The target was exosome complex component Rrp42.

Target sequence: MEIEAYLRGDYTRGIVAQGKRADGRKFDEFRKIEIETGYVGSKAEGSAFVNLGGTKVLAGVKMDIGTPFPDRPDEGVMTVNSELRPMASPNFELGPPNEDSVELARVVDRGIRESGTIDTKKLSIQTDDGASKVWVVFVDMHVIDNCGNLIDAAGIAALSSLLDARMPRFEGGAIVRGEWEGKLPVTCAPVPCTFAKIGSQLVLDPTIDEEYAMNARLTVTTTDTINAMQKGGSGTLTEDDIKTAVDMAFKKSEDIRRLIKG

Starting nanobody, numbered sequentially along the chain: QWQLVESGGGLVQAGGSLRLSCTASGFSSPINLMGWYRQTAGNEREWVAFILYSGKASYADSVKGRFTISRDNAKNTVYLQMNSLKPEDTAVYYCAALALGEPSRWHWGQGTPVTVSS

This is the structural model for those sequences.
């Protein structure tokens, strides 16, 4: 309800103006992150479940053979999709993706794509007939529960699922499902860190209430460098806001990178 | 083809208990996530509980401490033990399954009504 969101947002702005967060976290602090990758017998190439402070995302990686884009004939293709709500039900028909799911997928995709995370040149396929074939990597993200900061939860899930992913065996012009030929060529671990601008303050990893209170959002995706920065919302961000967010992102992303690898 | 069949719903007095079960068939790969959603008249479907293939369970705040989800992977069956039921728990309960195999998507049962009288 818009009125409830407004009242919760107003209360949260007051708390943050006092230099506090309702849950007691510091402004540069992530909520608890839990990650589970893979499972035995799965036919998905990779998978990851992430719980970020109650926000829950399950990501899966599937691979298939496809035709490359004409301007990049020797490079594989990646697509990222998201589902914010379970849509298949006996009393509910599927519709087109809504703007929120498209936005989530776009932000996650850009962080992974701009980082060069997948060595797409290793995804080309040599064929006897000279046809251009490549691996297509599908990353599907399913939001189970939203307690704020879907972007970071989904980005961590997508990255973790890619790191879990194995290449299907390809032989005789066909995929041999359930058999693997090594790992997906992942070259780095881009980690998103999302900030909410609330009044004059930036808070890392906003809760749902802090999202009601924010006037701008900034997502900074890093490796050893800044790989993407993506703004949302109508509010402005100062040069100092951007410097603060970048500094926090470099510092905090390393802890997350260790957790993903560990 | 694939099927999710719920059972165990019914009418119960406040403070009582019910045990829902849901058996999945026709899936060609293990099911990553099984769980329960519920829907009251005039409202959107809300998440209740889910359990991963690993046995890791999660609960909505409104049912935490009262409901317990479990699964039997050998039988492809998920269970929801609902204790200390309240009239607010009255809903149609839907079994849900998310399989990340091909195709990756949600699958739903037909629903089982639960009515909690005061």
């Amino acid at each position: 309800m818009e009125i409830e969101a407004y009242l919760r947002g107003d209360y949260t702005r007051g708390i943050v103006a006092q230099g506090k967060r309702a849950d007691g976290r510091k402004f540069d602090e992530f909520r608890k992150i839990e990650i589970e990758t893979g499972y035995v017998g799965s036919k998905a190439e990779g998978s990851a479940f992430v719980n970020l402070g109650g926000t829950k995302v399950l990501a899966g990686v599937k691979m298939d053979i496809g035709t490359p884009f004409p301007d990049r004939p020797d490079e594989g293709v990646m697509t990222v999709n998201s589902e914010l709500r379970p849509m298949a039900s006996p009393n509910f028909e599927l519709g087109p993706p809504n703007e929120d799911s498209v936005e989530l997928a776009r932000v996650v995709d850009r962080g992974i794509r701009e980082s060069g995370t997948i060595d797409t040149k290793k995804l080309s396929i040599q064929t006897d007939d000279g046809a251009s074939k490549v691996w297509v990597v599908f990353v599907d993200m399913h939001v189970i529960d939203n307690c704020g900061n879907l972007i970071d939860a989904a980005g961590i899930a997508a990255l973790s699922s890619l790191l879990d992913a194995r290449m299907p065996r390809f032989e005789g012009g066909a995929i041999v499902r359930g058999e693997w030929e090594g790992k997906l060529p992942v070259t780095c671990a881009p980690v998103p860190c999302t900030f909410a601008k609330i009044g004059s303050q930036l808070v890392l990893d906003p809760t749902i209430d802090e999202e009601y209170a924010m006037n701008a959002r900034l997502t900074v995706t890093t490796t050893d460098t800044i790989n993407a920065m993506q703004k949302g919302g109508s509010g402005t961000l100062t040069e100092d806001d951007i410097k603060t967010a970048v500094d926090m992102a470099f510092k905090k992303s390393e802890d997350i990178r260790r957790l993903i690898k560990g | 083809q694939w099927q999710l069949v719920e059972s165990g719903g019914g009418l119960v007095q406040a403070g009582g208990s019910l045990r829902l079960s849901c058996t999945a068939s026709g899936f060609s790969s293990p099911i990553n996530l099984m769980g329960w959603y519920r829907q009251t008249a005039g409202n959107e479907r809300e998440w209740v509980a889910f359990i991963l293939y690993s046995g890791k369970a999660s609960y909505a705040d409104s049912v935490k401490g009262r409901f317990t989800i479990s699964r039997d992977n050998a039988k492809n069956t998920v269970y929801l033990q609902m204790n200390s039921l309240k009239p607010e728990d009255t809903a149609v309960y839907y079994c849900a399954a998310l399989a990340l195999g091909e195709p990756s998507r949600w699958h739903w049962g037909q629903g089982t009504p639960v009515t909690v009288s005061s």

All structures and effects on binding below came from a structure prediction model and are plausible estimates, not measurements.

## Mutant 1

Changing leucine 98 to isoleucine and glycine 101 to alanine, both in CDR3, gave a far poorer predicted binder than the starting design, which remained the reference. Leu98 had rested against target Leu58 and His142, while Gly101 had only grazed target Ala44. The mutant could not be placed reliably, and the old contacts did not explain why such modest substitutions cost so much.

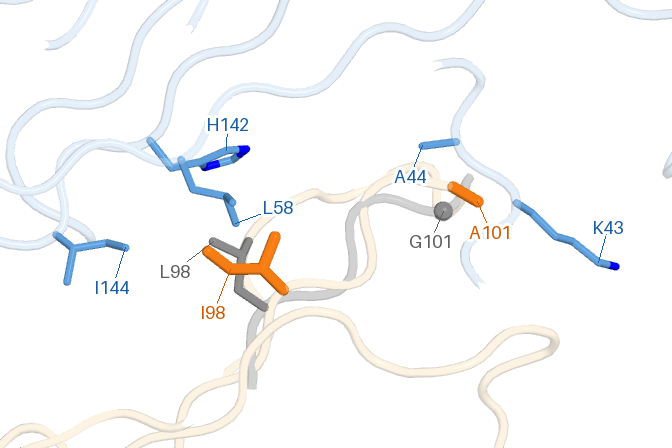
Leucine 98 to isoleucine and glycine 101 to alanine, with old side chains gray, new ones orange and target residues, including Ala44, Leu58 and His142, blue. Throughout, dashed lines are the polar contacts of just the one model drawn; a bond that most other predictions lack is treated as absent in the text.

## Mutant 2

With tyrosine 53 to valine in CDR2 and tryptophan 106 to lysine in CDR3, predicted affinity was lower. In the reference, Tyr53 lay against target Tyr39, and Trp106 against target Pro86 and Ile144. No dependable binding mode emerged. Lost aromatic packing was a plausible cause, though the two substitutions could not be separated.

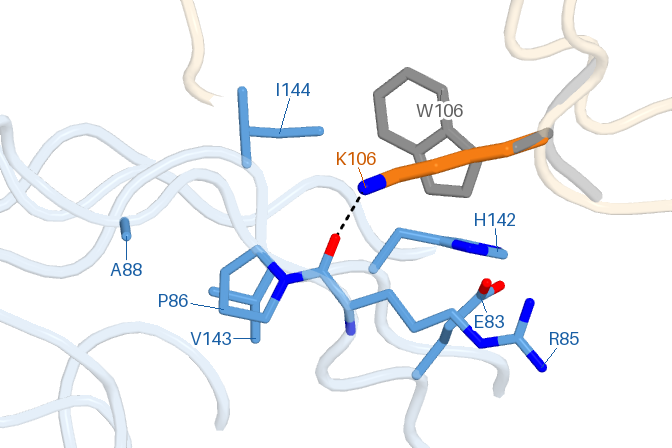
Tryptophan 106 to lysine, with target Pro86, His142 and Ile144.

## Mutant 3

Asparagine 32 to aspartate in CDR1, together with glycine 101 to alanine, was predicted to be beneficial. Asp32 kept the contact with target Tyr39 and added a hydrogen bond to target Ser42, whose hydroxyl suits a carboxylate partner. Ala101 reached target Lys43 on the same loop.

Elsewhere, binder Trp47 met target Lys56 as binder Ser58 left it, and Trp106 gained a hydrogen bond to target His142. Neither substitution could be credited alone, and both entered the reference.

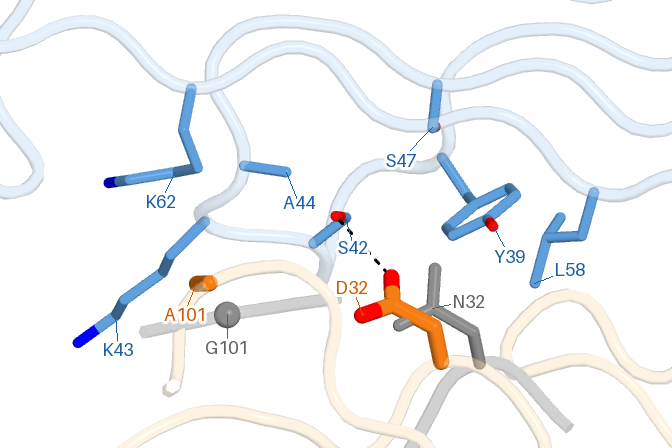
Asparagine 32 to aspartate and glycine 101 to alanine, with target Tyr39, Ser42 and Lys43.

## Mutant 4

Leucine 100 to tyrosine in CDR3 lowered predicted affinity sharply. Leu100 had fitted against target Leu58 and Gly60, where the glycine lets a side chain approach the strand closely. The mutant's placement was uncertain, possibly because the longer, rigid tyrosine did not fit there.

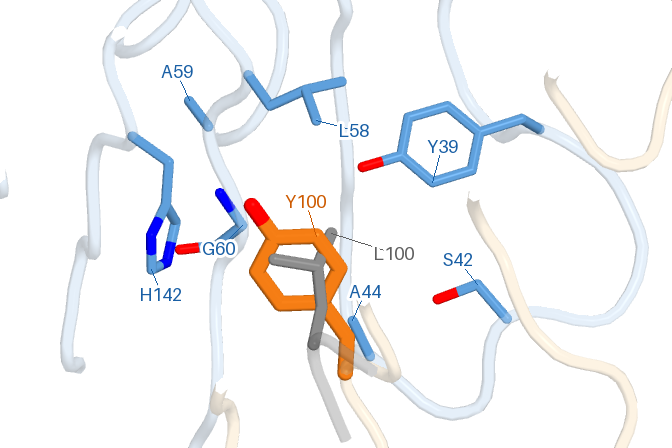
Leucine 100 to tyrosine, with target Leu58, Ala59 and Gly60.

## Mutant 5

Aspartate 32 to leucine was predicted to be strongly deleterious. Asp32 had touched target Tyr39 and hydrogen-bonded to target Ser42. Leucine has a similar shape but cannot make that side-chain bond, which may be why no convincing complex was modelled.

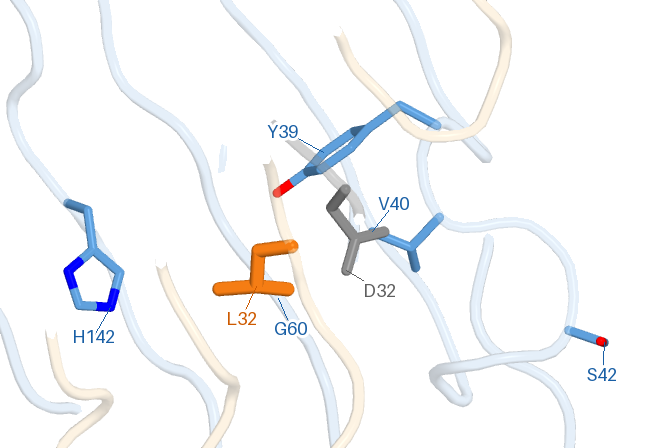
Aspartate 32 to leucine, with target Tyr39 and Ser42.

## Mutant 6

Combining proline 30 to aspartate in CDR1 with leucine 100 to lysine produced a much poorer predicted binder. Pro30 had leaned on target Gly41 and Lys43, and Leu100 on target Leu58 and Gly60. The new contacts could not be established. A looser CDR1 or a charge on a nonpolar patch could have been responsible.

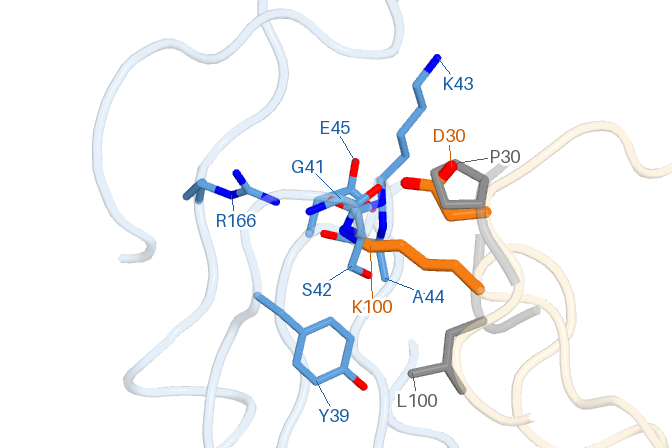
Proline 30 to aspartate and leucine 100 to lysine, laid onto the reference pose, with target Gly41, Lys43 and Ala44.

## Mutant 7

For leucine 98 to tyrosine, predicted affinity was far lower. Leu98 sat against target His142 in the reference, whereas the mutant found no well-defined position. The aromatic ring was probably too bulky for this spot on the target's sheet.

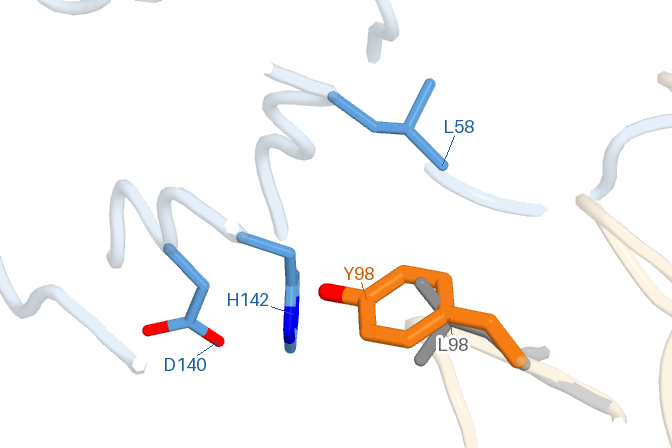
Leucine 98 to tyrosine, laid onto the reference pose, with target Leu58, Asp140 and His142.

## Mutant 8

The CDR3 pair of leucine 98 to glutamine and serine 104 to aspartate was predicted to be highly deleterious. Gln98 still touched target His142 and even hydrogen-bonded to it. However, Ser104 had contacted target Asp140 and bonded to His142, and Asp104 instead brought a negative charge close to Asp140.

Binder Asp32 also lost its contact with target Tyr39, and Trp106 its bond to target His142. Charge repulsion likely contributed, as may the polarity of Gln98.

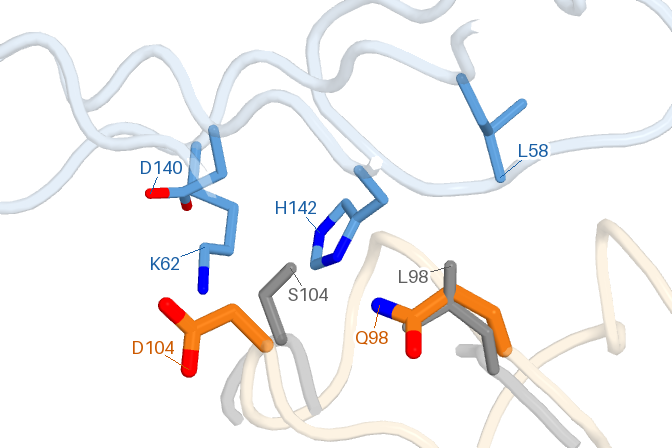
Leucine 98 to glutamine and serine 104 to aspartate, with target Asp140 and His142.

## Mutant 9

Serine 58 to aspartate in CDR2 yielded a better predicted binder, which became the reference. Ser58 had made no consistent contact, but Asp58 settled against target Lys56. Their opposite charges presumably helped, although no salt bridge was seen. Binder Trp47 also picked up target Ile144, while Trp106 gave up its hydrogen bond to target His142.

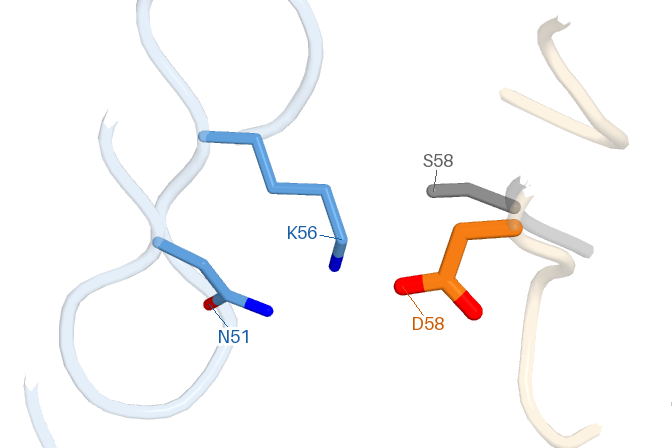
Serine 58 to aspartate, with target Asn51 and Lys56.

## Mutant 10

Leucine 98 to tyrosine, now alongside Asp58, reduced predicted affinity greatly. Leu98 had contacted target Leu58 and His142, and the mutant once more lacked a reliable orientation. The repeat supported the idea that space here was limited.

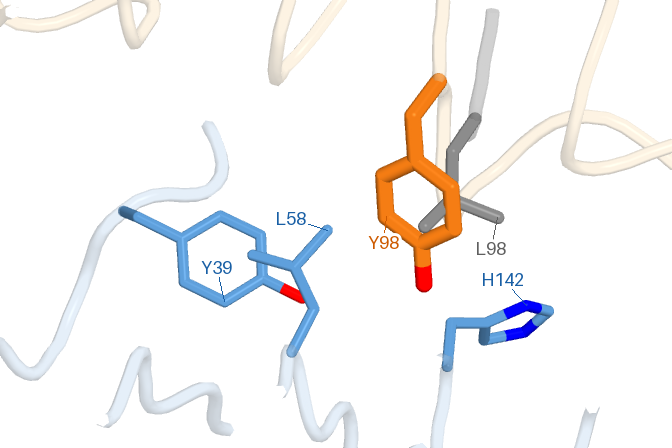
Leucine 98 to tyrosine, with target Tyr39, Leu58 and His142.

## Mutant 11

Aspartate 32 to glutamine plus leucine 98 to histidine made a far poorer predicted binder. Asp32 had bonded to target Ser42, and Leu98 had covered target Leu58 and His142. The modelled complex was too uncertain to interpret. The longer, neutral glutamine may have missed the serine, or the polar histidine ring may have suited the sheet badly.

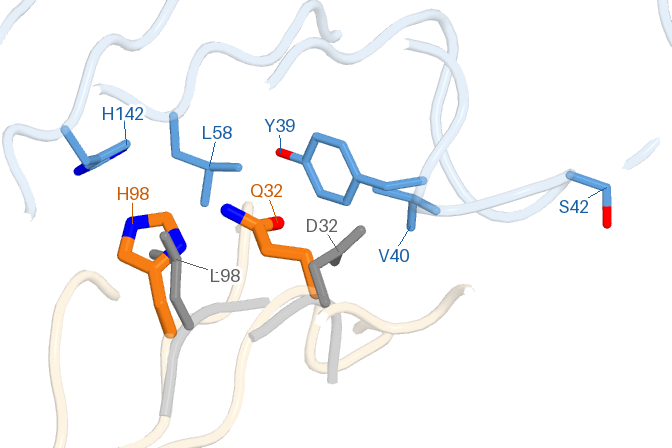
Aspartate 32 to glutamine and leucine 98 to histidine, with target Ser42, Leu58 and His142.

## Mutant 12

After leucine 100 to isoleucine and serine 104 to glycine, predicted affinity was lower. Ile100 preserved the packing against target Leu58 and Gly60. Gly104 only brushed target His142, losing the serine's hydrogen bond to it and its contact with target Asp140. Binder Asp58 also parted from target Lys56. The missing hydroxyl seemed the likelier cause, but it was not tested alone.

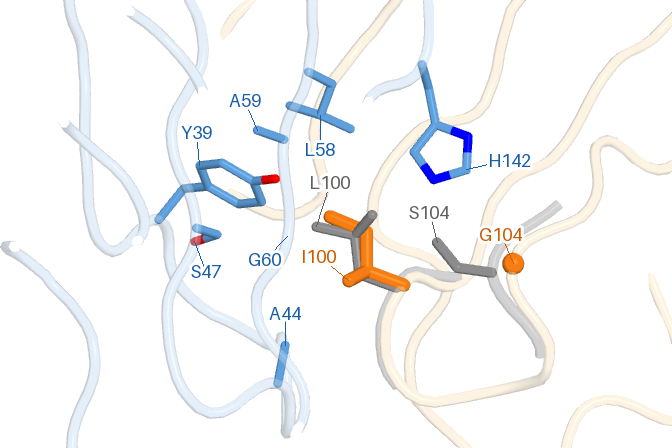
Leucine 100 to isoleucine and serine 104 to glycine, with target Leu58, Gly60 and His142.

## Mutant 13

Leucine 98 to isoleucine with proline 103 to aspartate, both in CDR3, was predicted to be beneficial, and the pair joined the reference. Ile98 retained the contacts with target Leu58 and His142, while neither residue at 103 engaged the target consistently. Trp106 gained a backbone hydrogen bond to target Glu83, and binder Phe50 lost touch with target Ile144.

Removing the proline may have let the loop adjust. Ile98 and Ala101 had fared badly together in mutant 1, so their effect apparently depended on the rest of the sequence.

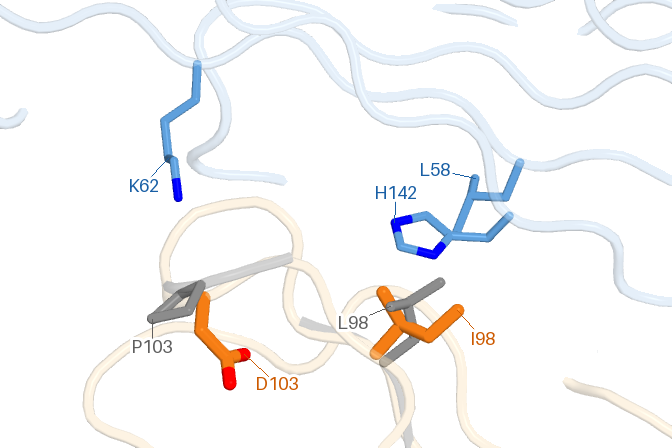
Leucine 98 to isoleucine and proline 103 to aspartate, with target Leu58, Lys62 and His142.

## Mutant 14

Tyrosine 53 to threonine was predicted to be roughly neutral, and the reference was kept. Packing against target Gly41 gave way to a hydrogen bond with the backbone of target Val40, while binder Lys56 lost its packing and salt bridge with target Glu36. The gain and losses may have cancelled.

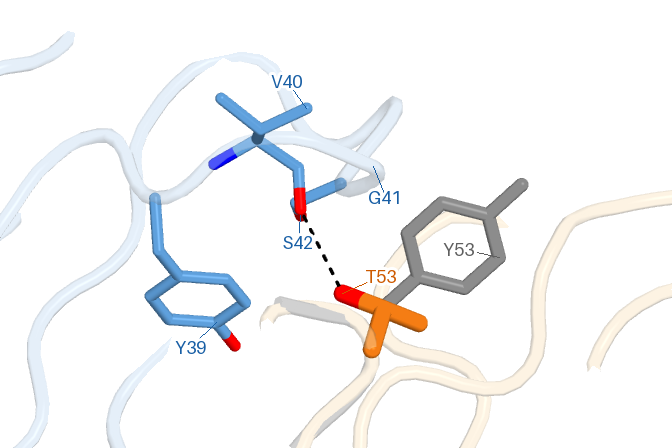
Tyrosine 53 to threonine, with target Tyr39, Val40 and Gly41.

## What the predictions favored

Mutant 13 was the best design, with a confidently modelled interface and far higher predicted affinity than the start. It carried the new residues Asp32, Asp58, Ile98, Ala101 and Asp103.

Final sequence: QWQLVESGGGLVQAGGSLRLSCTASGFSSPIDLMGWYRQTAGNEREWVAFILYSGKADYADSVKGRFTISRDNAKNTVYLQMNSLKPEDTAVYYCAAIALAEDSRWHWGQGTPVTVSS

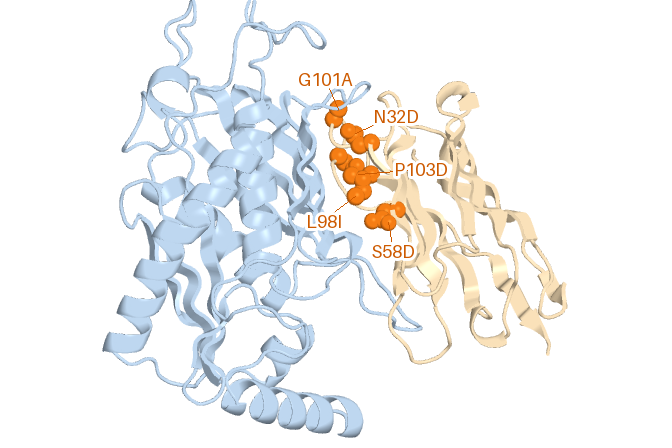
The final complex, with the target pale blue, the binder pale orange and side chains that differ from the start as orange spheres.

Against the target strands bearing Leu58, Gly60 and His142, the predictions favored medium-sized aliphatic side chains at binder positions 98 and 100. Nearby, they favored a small hydroxyl at 104, which in the final design bonded to target Asp140 and His142, and tryptophan at 106 against target Glu83, His142 and Ile144. Binder Leu33, Trp47, Phe50 and Leu52 extended the packing but were never varied.

Aspartate was favored at binder position 32, facing target Ser42, and at 58, facing target Lys56. Ala101 and Asp103 were supported only as parts of pairs, and position 53 accepted either tyrosine or threonine.

The predictions argued against tyrosine at 98 or 100 and leucine at 32. On the less direct evidence of paired substitutions, they also discouraged polar or charged residues at 98 and 100, lysine at 106, aspartate at 30, and either removing the hydroxyl at 104 or placing a negative charge there beside target Asp140.